Side-chain changes in a nanobody modelled against a Halolactibacillus MarR-type protein

The surface covered by the nanobody lay on the HTH marR-type domain-containing protein of Halolactibacillus, where loops and helices brought together acidic residues, histidines and tryptophans. All structures and outcomes described here were computed, and none was measured.

Target sequence: MVLYGHQVGQLSRTFKKVLNEQLQDSHLYAAQWGLVMFLYTEGPHTQKAIADYLKVEAPTLTRMVNRLNQEGWIQKEEGLDRRKRIIGLTDEAKEHYQAWKEISDKIEKKAIKGIAEEELAVFRQVAEKMIVNLDGDKRYGF

Starting nanobody: QVQLVESGGGLVQPGRSLRLSCAASGYSISKRPSAWYRQAPGKQRELVASIGGRGSTKYADSVKGRFTISRDNGKNTVYLQMNSLKPEDTAVYYCNVRLRKYWGQGTQVTVSS

This is the structural model for those sequences.
């Protein structure tokens, strides 16, 4: 049986390794890029919403948030509902976002070099279906 | 228009020190990462040191404990203090901002006995 989870894990780690090498002078880690991109495109969100989007557990998200805050990339937003911890990008992060995106885009272009668009489209569809299958089946999580 | 002007390079004996400066104009280095790279003849340009917007620093293993990156926001200038210089530190040193988008023209450092 093919172990797609292991193969996807290897692909993910390969992307992160290459991205980390290109980000070492930016003081942002590849693992944090998804969070930054989400906040840039979707605006400020609660930690719970961010964790749900990233598919990470609360302790993992807390460590990411603390590190990003220490570097000055995110901040706690003052919202109307004080019971909710809202996080958004700082102005510094918003101004620097395009520089990170250019690096990320270059890596994506390198990764897809020589792969037909139709194959890439199938890959995206299959990946989304696998996520839906795993999210909708609670039998594995008790 | 972004300009980066490096200065402070020169010819020195092993064990000596140099301080490189990178004065920026058209771009504020305050609250943003800056970096020093170097390139020896026949080799690829490599990261030497970087400083984050809030002052965190990173160094290449080959220079840890000998080199110190710093920043003066008031002068819009990034520095590289290079102590205990070795012949293998010989290179053109480049200042860089915005993730390798803007580069200075470089300053030569030569360490020779």
């Amino acid at each position: 049986m093919v172990l797609y989870g292991h193969q996807v894990g290897q692909l993910s780690r390969t992307f992160k390794k290459v991205l980390n090498e290109q980000l070492q002078d930016s003081h942002l880690y590849a693992a944090q890029w998804g969070l930054v991109m989400f906040l840039y495109t979707e605006g400020p969100h609660t930690q719970k919403a961010i964790a749900d989007y990233l598919k990470v557990e609360a302790p993992t998200l807390t460590r990411m948030v603390n590190r990003l805050n220490q570097e000055g990339w995110i901040q706690k937003e003052e919202g109307l509902d004080r019971r909710k911890r809202i996080i958004g990008l700082t102005d510094e992060a918003k101004e620097h976002y395009q520089a990170w995106k250019e690096i990320s885009d270059k890596i994506e272009k390198k990764a897809i070099k020589g792969i037909a668009e139709e194959e890439l489209a199938v890959f995206r569809q299959v990946a989304e279906k696998m996520i839906v299958n795993l999210d909708g089946d609670k039998r594995y999580g008790f | 228009q972004v300009q980066l002007v490096e200065s402070g390079g020169g010819l020195v004996q092993p064990g000596r020190s140099l301080r490189l400066s990178c004065a920026a104009s058209g771009y504020s280095i305050s609250k943003r990462p800056s970096a020093w790279y170097r390139q020896a003849p026949g080799k690829q340009r490599e990261l030497v040191a970087s400083i984050g917007g809030r002052g965190s620093t990173k160094y290449a293993d080959s220079v840890k404990g000998r080199f110190t990156i710093s920043r003066d926001n008031g002068k819009n200038t990034v520095y590289l203090q290079m102590n205990s210089l070795k012949p293998e530190d010989t290179a053109v040193y480049y200042c860089n901002v915005r993730l390798r988008k803007y580069w200075g023209q470089g300053t030569q450092v030569t360490v020779s006995s």

Residues are numbered sequentially along each chain, without an antibody numbering scheme. At the outset, the nanobody's CDR1 faced Trp73, Glu92 and Glu95 of the target, CDR2 lay against His27 and Glu71, and CDR3 reached from Asp25 to Ile103. Each round was made from, and compared with, the best design so far, called the working design.

Round 1. Arg32 in CDR1, which formed a salt bridge with the target's Glu95, was changed to Tyr. Predicted binding was essentially unchanged, and Arg32 stayed. The tyrosine hydrogen-bonded to Glu95 and lay against it, Glu92 and His96, which perhaps made up for the lost charge.

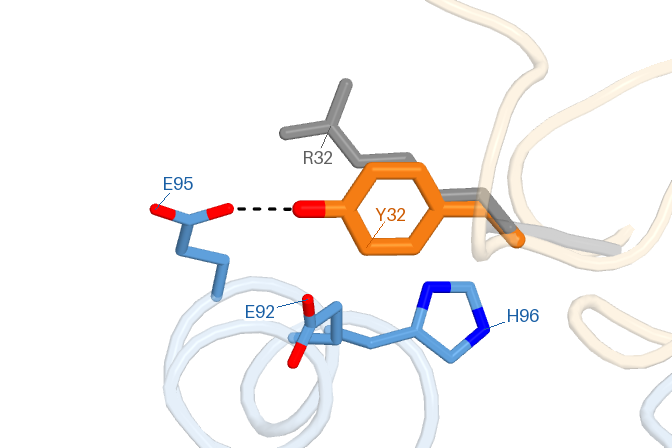
Arg32 to Tyr, with the old side chain in gray, the new one in orange and the target's Glu92, Glu95 and His96 in blue. These views use one predicted model apiece and draw its polar contacts as dashes; the description keeps to bonds found in a majority of the models.

Round 2. Arg100 to Leu replaced a CDR3 residue that formed a salt bridge with the target's Asp25 and a hydrogen bond to the Gln22 backbone. Predicted affinity was far lower. The complex could not be modelled reliably, plausibly because leucine can supply neither polar interaction.

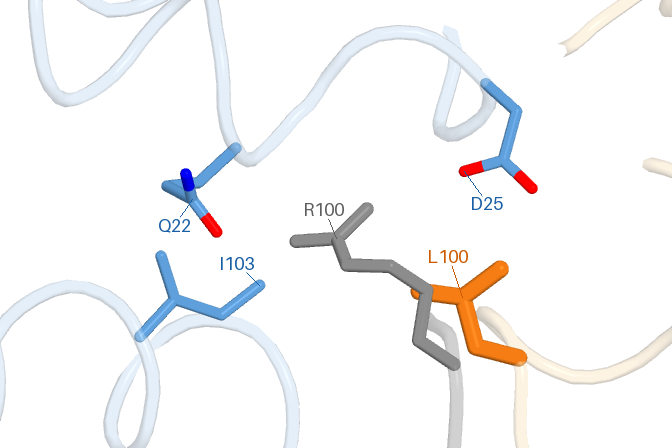
Arg100 to Leu, near target Gln22, Asp25 and Ile103.

Round 3. Arg98 to Ser was combined with Arg100 to Asp in CDR3. Arg98 had only grazed the target's His96, Gln98 and Ala99, while Arg100 held Asp25 and Gln22. The variant greatly underperformed in silico and had no dependable binding position. Asp100 may have repelled Asp25, although the two changes could not be separated.

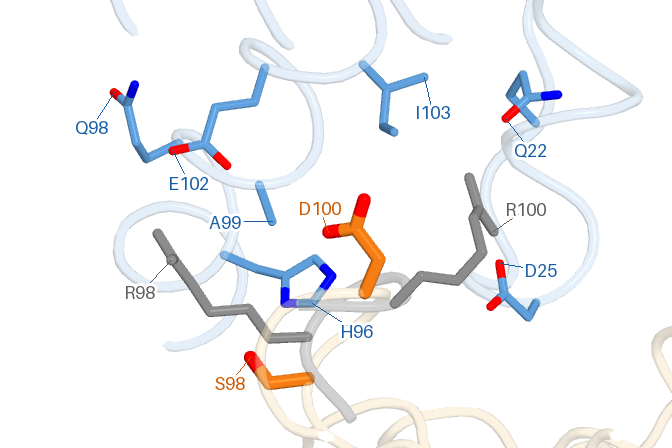
Arg98 to Ser and Arg100 to Asp, overlaid on the earlier complex near target Asp25, His96 and Ala99.

Round 4. Arg100 to Tyr put an aromatic ring in place of the partner of the target's Asp25 and Gln22. The modelled interaction got weaker. Tyr100 rested against Asp25 without either polar bond, and the nanobody's Ser50 and Leu99 lost their packing on that residue. New CDR1 contacts with the target's Glu92 and His96 apparently did not compensate.

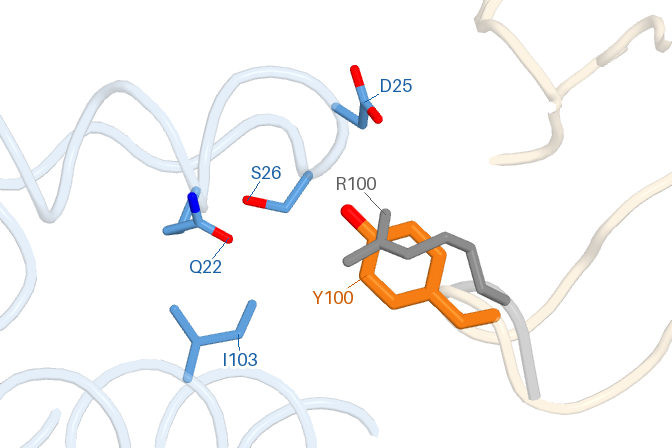
Arg100 to Tyr near target Gln22, Asp25 and Ser26, with the old binder overlaid on the new complex.

Round 5. Leu99 in CDR3, nestled among the target's Asp25, Ser26, Ala99, Trp100 and Ile103, was changed to Met. Predicted affinity stayed about level, so Leu99 remained. Methionine kept all these contacts except Asp25, suggesting that this partly hydrophobic site accepted either nonpolar chain.

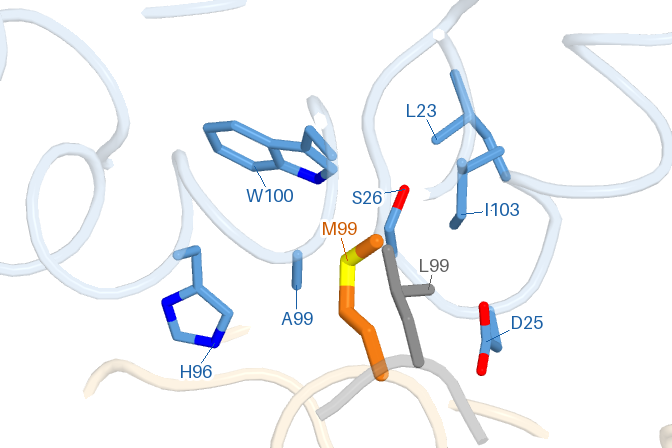
Leu99 to Met, among target Ser26, Ala99, Trp100 and Ile103.

Round 6. Pro33 to Val altered a CDR1 residue that lay against the target's Trp73. Predicted binding was improved, and this variant became the working design. Val33 touched His27, Trp73 and His96, and its backbone hydrogen-bonded to His96. The nanobody's Tyr27 also gained a hydrogen bond to the target's Glu95, while Lys58 lost one to Gln24. Removing the proline ring, which restricts the backbone and leaves no amide hydrogen, probably let the loop fit more closely.

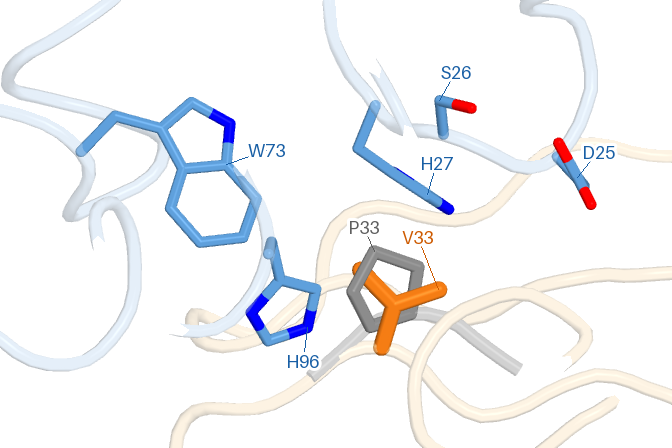
Pro33 to Val, beside target His27, Trp73 and His96.

Round 7. Tyr27 to Asp in CDR1 was paired with Ser50 to Gly in CDR2. The old residues had hydrogen-bonded to the target's Glu95 and His27, respectively. The pair was expected to hurt binding severely, and no convincing complex emerged. Both hydrogen-bonding side chains were gone and an acid had been brought toward Glu95; either change could have been responsible.

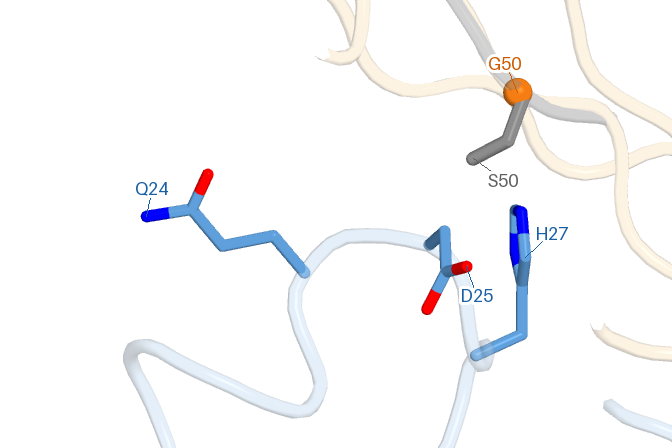
Ser50 to Gly, overlaid on the earlier complex near target Gln24, Asp25 and His27.

Round 8. Ser56 to Ile in CDR2 accompanied Arg100 to Leu. Ser56 had hydrogen-bonded to the target's His27 and Glu71, and Arg100 had engaged Asp25 and Gln22. Predicted affinity fell steeply, leaving the nanobody's placement uncertain. Since Leu100 had done the same alone, little could be learned about Ile56.

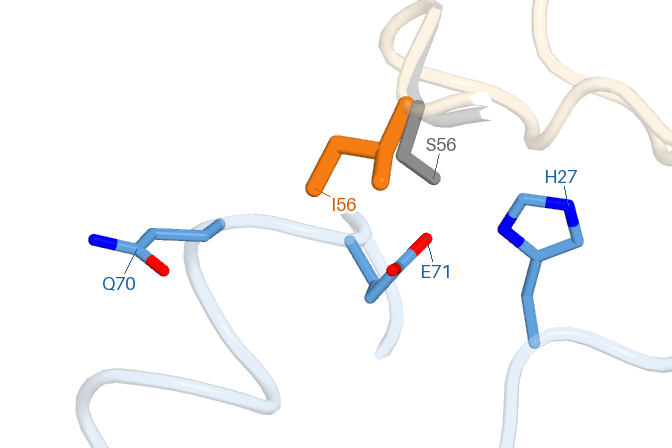
Ser56 to Ile, near target His27, Gln70 and Glu71.

Round 9. Val33 to Leu and Arg100 to Gly were made together, one at the contact with the target's His27, Trp73 and His96, the other at Asp25 and Gln22. The modelled interaction became much weaker, and no trustworthy arrangement was found. Losing the arginine was a likely cause, but crowding by the longer leucine could not be excluded.

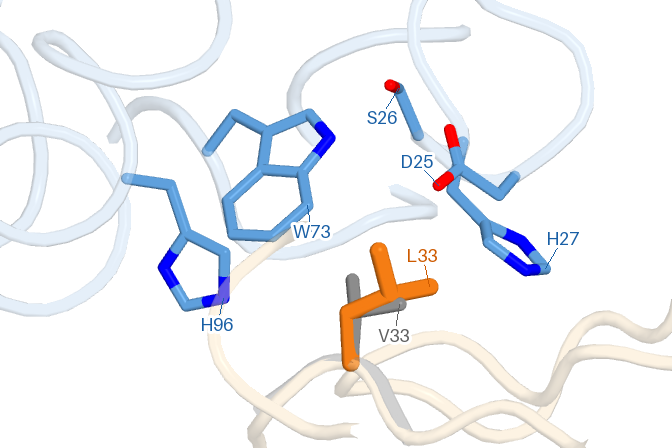
Val33 to Leu, overlaid on the earlier complex near target His27, Trp73 and His96.

Round 10. Arg54 in CDR2, which stretched along the target's Gln70, Glu71 and Gly72, was changed to Ser. The variant underperformed by a wide margin in silico. Ser54 and the backbone of its neighbour Gly53 both hydrogen-bonded to Glu71, but the nanobody's Tyr27 and Arg32 lost a hydrogen bond and packing, respectively, at Glu95. The new bonds may have been worth less than those contacts and the arginine's reach.

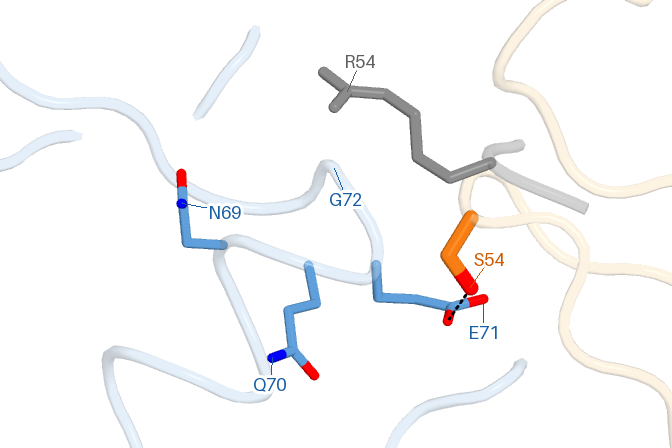
Arg54 to Ser, beside target Gln70, Glu71 and Gly72.

Round 11. Arg98 to Phe replaced a CDR3 side chain that now only brushed the target's Glu95. Predicted binding was about the same, and the change was not kept. The ring packed against Glu95, but the nanobody's Tyr27 lost its hydrogen bond there and Arg32 its packing, so gains and losses may have cancelled.

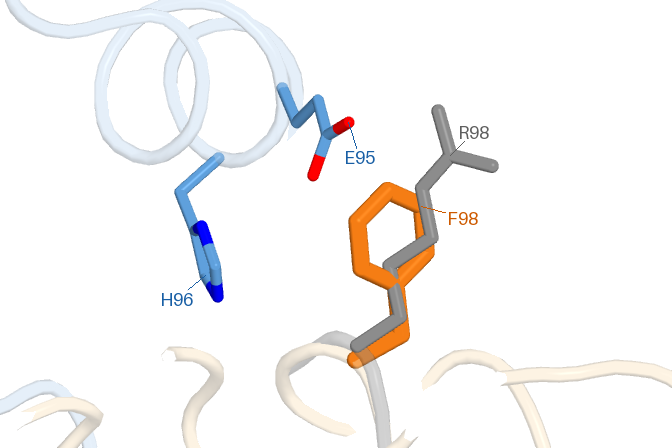
Arg98 to Phe, near target Glu95 and His96.

Round 12. Ser50 to Thr was combined with Arg100 to Lys. The serine had hydrogen-bonded to the target's His27, and the arginine had held Asp25 and Gln22. Predicted binding was sharply reduced. Thr50 preserved the bond to His27, whereas Lys100 made no persistent contact with the target. This hinted that positive charge could not replace arginine's forked hydrogen-bonding group, though neither change was tested alone.

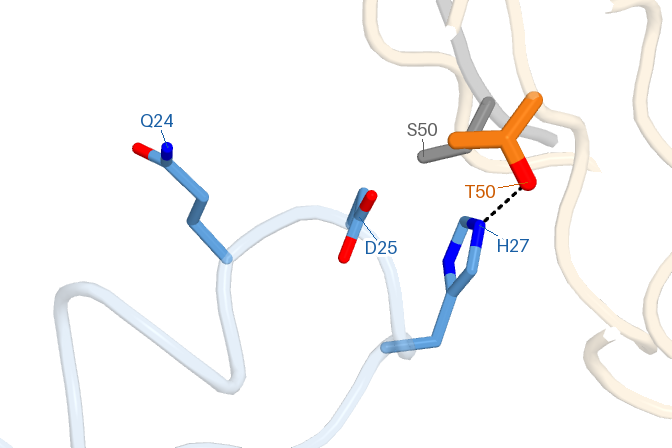
Ser50 to Thr, near target Gln24, Asp25 and His27.

Round 13. Ser50, the CDR2 hydrogen-bond partner of the target's His27, was changed to Glu. The change was expected to hurt considerably, and the nanobody could not be placed with confidence. A longer, negatively charged side chain probably fitted poorly so close to the target's Asp25.

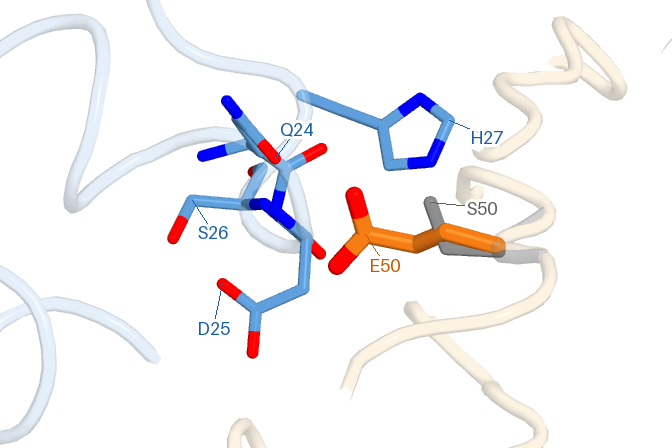
Ser50 to Glu, overlaid on the earlier complex near target Asp25, Ser26 and His27.

Round 14. Arg98 to Leu returned to the CDR3 position that lightly touched the target's Glu95. The variant outperformed the working design in silico and took its place. Leu98 packed against both Glu95 and His96, and although Arg32 lost its packing on Glu95, the nanobody's Tyr27 kept its hydrogen bond. Leucine seemed to fill this space with less disturbance than phenylalanine.

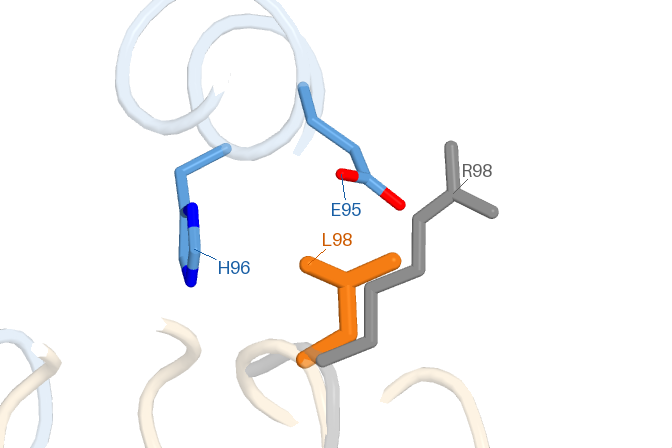
Arg98 to Leu, near target Glu95 and His96.

Round 15. Arg54 to Ser was repeated with Leu98 present; here the arginine lay on the target's Glu71 and Gly72. Predicted affinity was lower. Ser54 and the Gly53 backbone again bonded to Glu71, while the nanobody's Tyr27 lost its bond to Glu95 and Tyr37 its packing on Asp25. As before, a local gain appeared to come at a cost elsewhere.

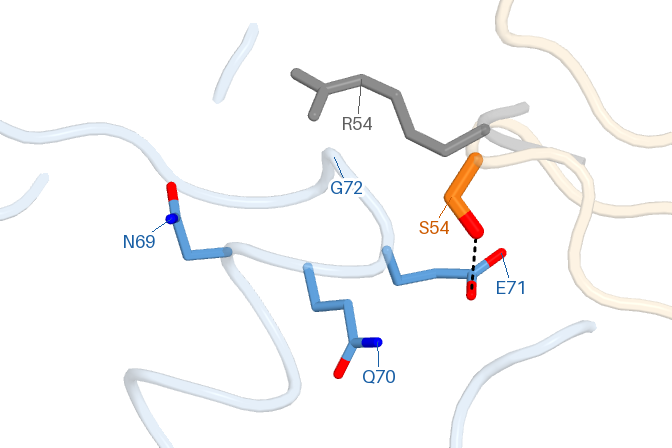
Arg54 to Ser, shown with target Asn69, Gln70, Glu71 and Gly72.

Round 16. Arg100, which now paired with the target's Asp25 and lay against Ile103, was changed to Pro. The modelled interaction got far weaker. Proline held no lasting contact, and the nanobody's Tyr27, Val33 and Leu98 lost contacts with Glu95 or His96. New polar bonds from its Lys31, Ser50 and Lys58 apparently could not offset these losses and the missing salt bridge.

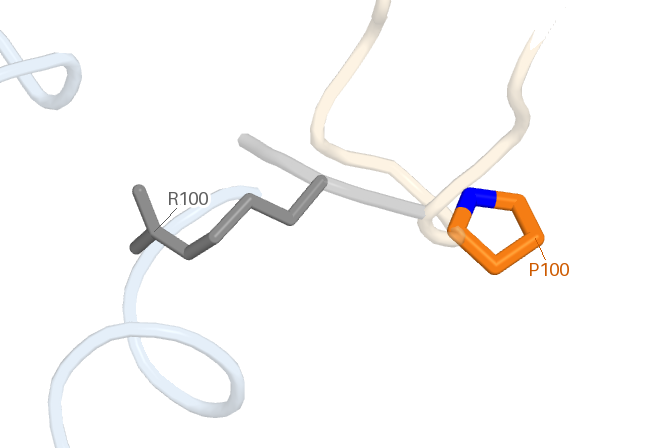
Arg100 to Pro, with the old binder overlaid on the new complex and no target residue near enough to draw.

Round 17. Gly53 to Pro and Arg54 to Ser were introduced together in CDR2. The glycine had scarcely reached the target's Glu71, and the arginine lay on Glu71 and Gly72. Predicted affinity was higher, and both changes were carried forward. Pro53 packed against Glu71 and Trp73, while Ser54 bonded to Glu71 through backbone and side chain, with no contacts lost elsewhere. Because Ser54 alone had been unfavorable in the same background, the gain depended on proline, which may have held the loop in a suitable shape. Pro53 was not tested alone.

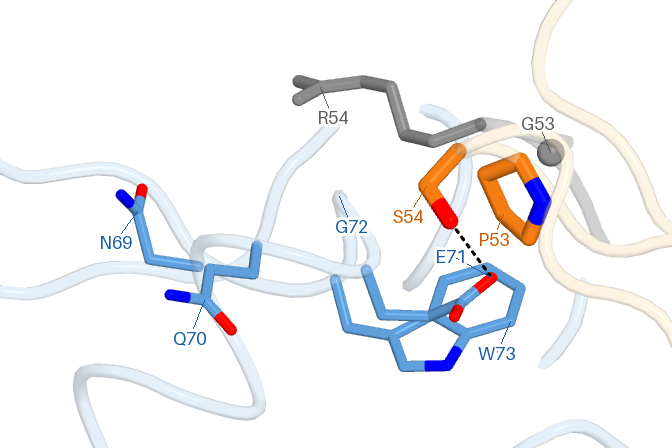
Gly53 to Pro and Arg54 to Ser, beside target Glu71, Gly72 and Trp73.

Round 18. Gly52 in CDR2, whose backbone hydrogen-bonded to the target's His27, was changed to Phe. Predicted binding was greatly reduced, and no reliable complex was obtained. There was probably no room for a large ring where the backbone approached the target so closely.

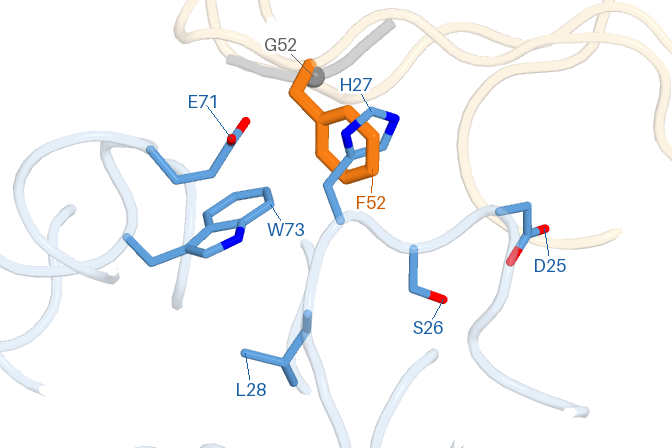
Gly52 to Phe, overlaid on the earlier complex near target His27, Glu71 and Trp73.

The best design overall came from round 17 and carried Pro33 to Val, Gly53 to Pro, Arg54 to Ser and Arg98 to Leu. Its interface was modelled with confidence, and its predicted binding was far stronger than at the start.

Final nanobody: QVQLVESGGGLVQPGRSLRLSCAASGYSISKRVSAWYRQAPGKQRELVASIGPSGSTKYADSVKGRFTISRDNGKNTVYLQMNSLKPEDTAVYYCNVLLRKYWGQGTQVTVSS

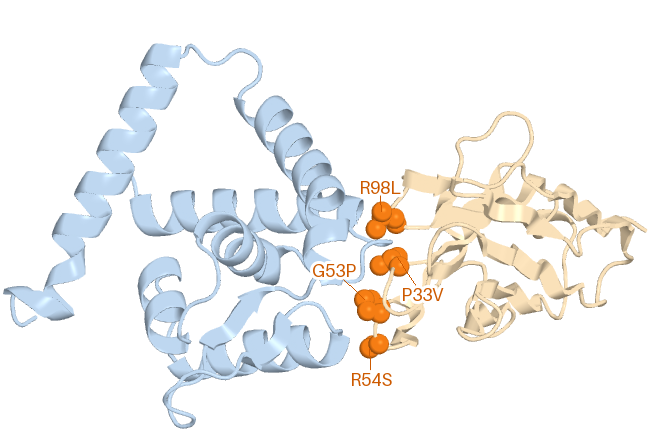
The final complex, with the target in pale blue, the nanobody in pale orange and side chains differing from the start as orange spheres.

The predictions most consistently favored arginine at nanobody position 100, paired with the target's Asp25; every variant lacking it had lower predicted affinity. Around the target's His27 they favored small residues, with Gly52 allowing a close backbone approach and Ser50 and Ser56 supplying hydrogen bonds. Framework Tyr37 and Leu47 also lay against that loop but were never varied.

Medium-sized nonpolar side chains were favored at three nanobody positions: valine at 33 against the target's His27, Trp73 and His96, leucine at 98 against Glu95 and His96, and leucine or methionine at 99 against Ala99 and Trp100. The target's Glu95 accepted either arginine or tyrosine at position 32, and its Glu71 was best served by Pro53 and Ser54 together. The predictions argued against replacing the nanobody's Arg100, putting an acid at position 50 or bulk at 52, and introducing Ser54 without the neighbouring proline.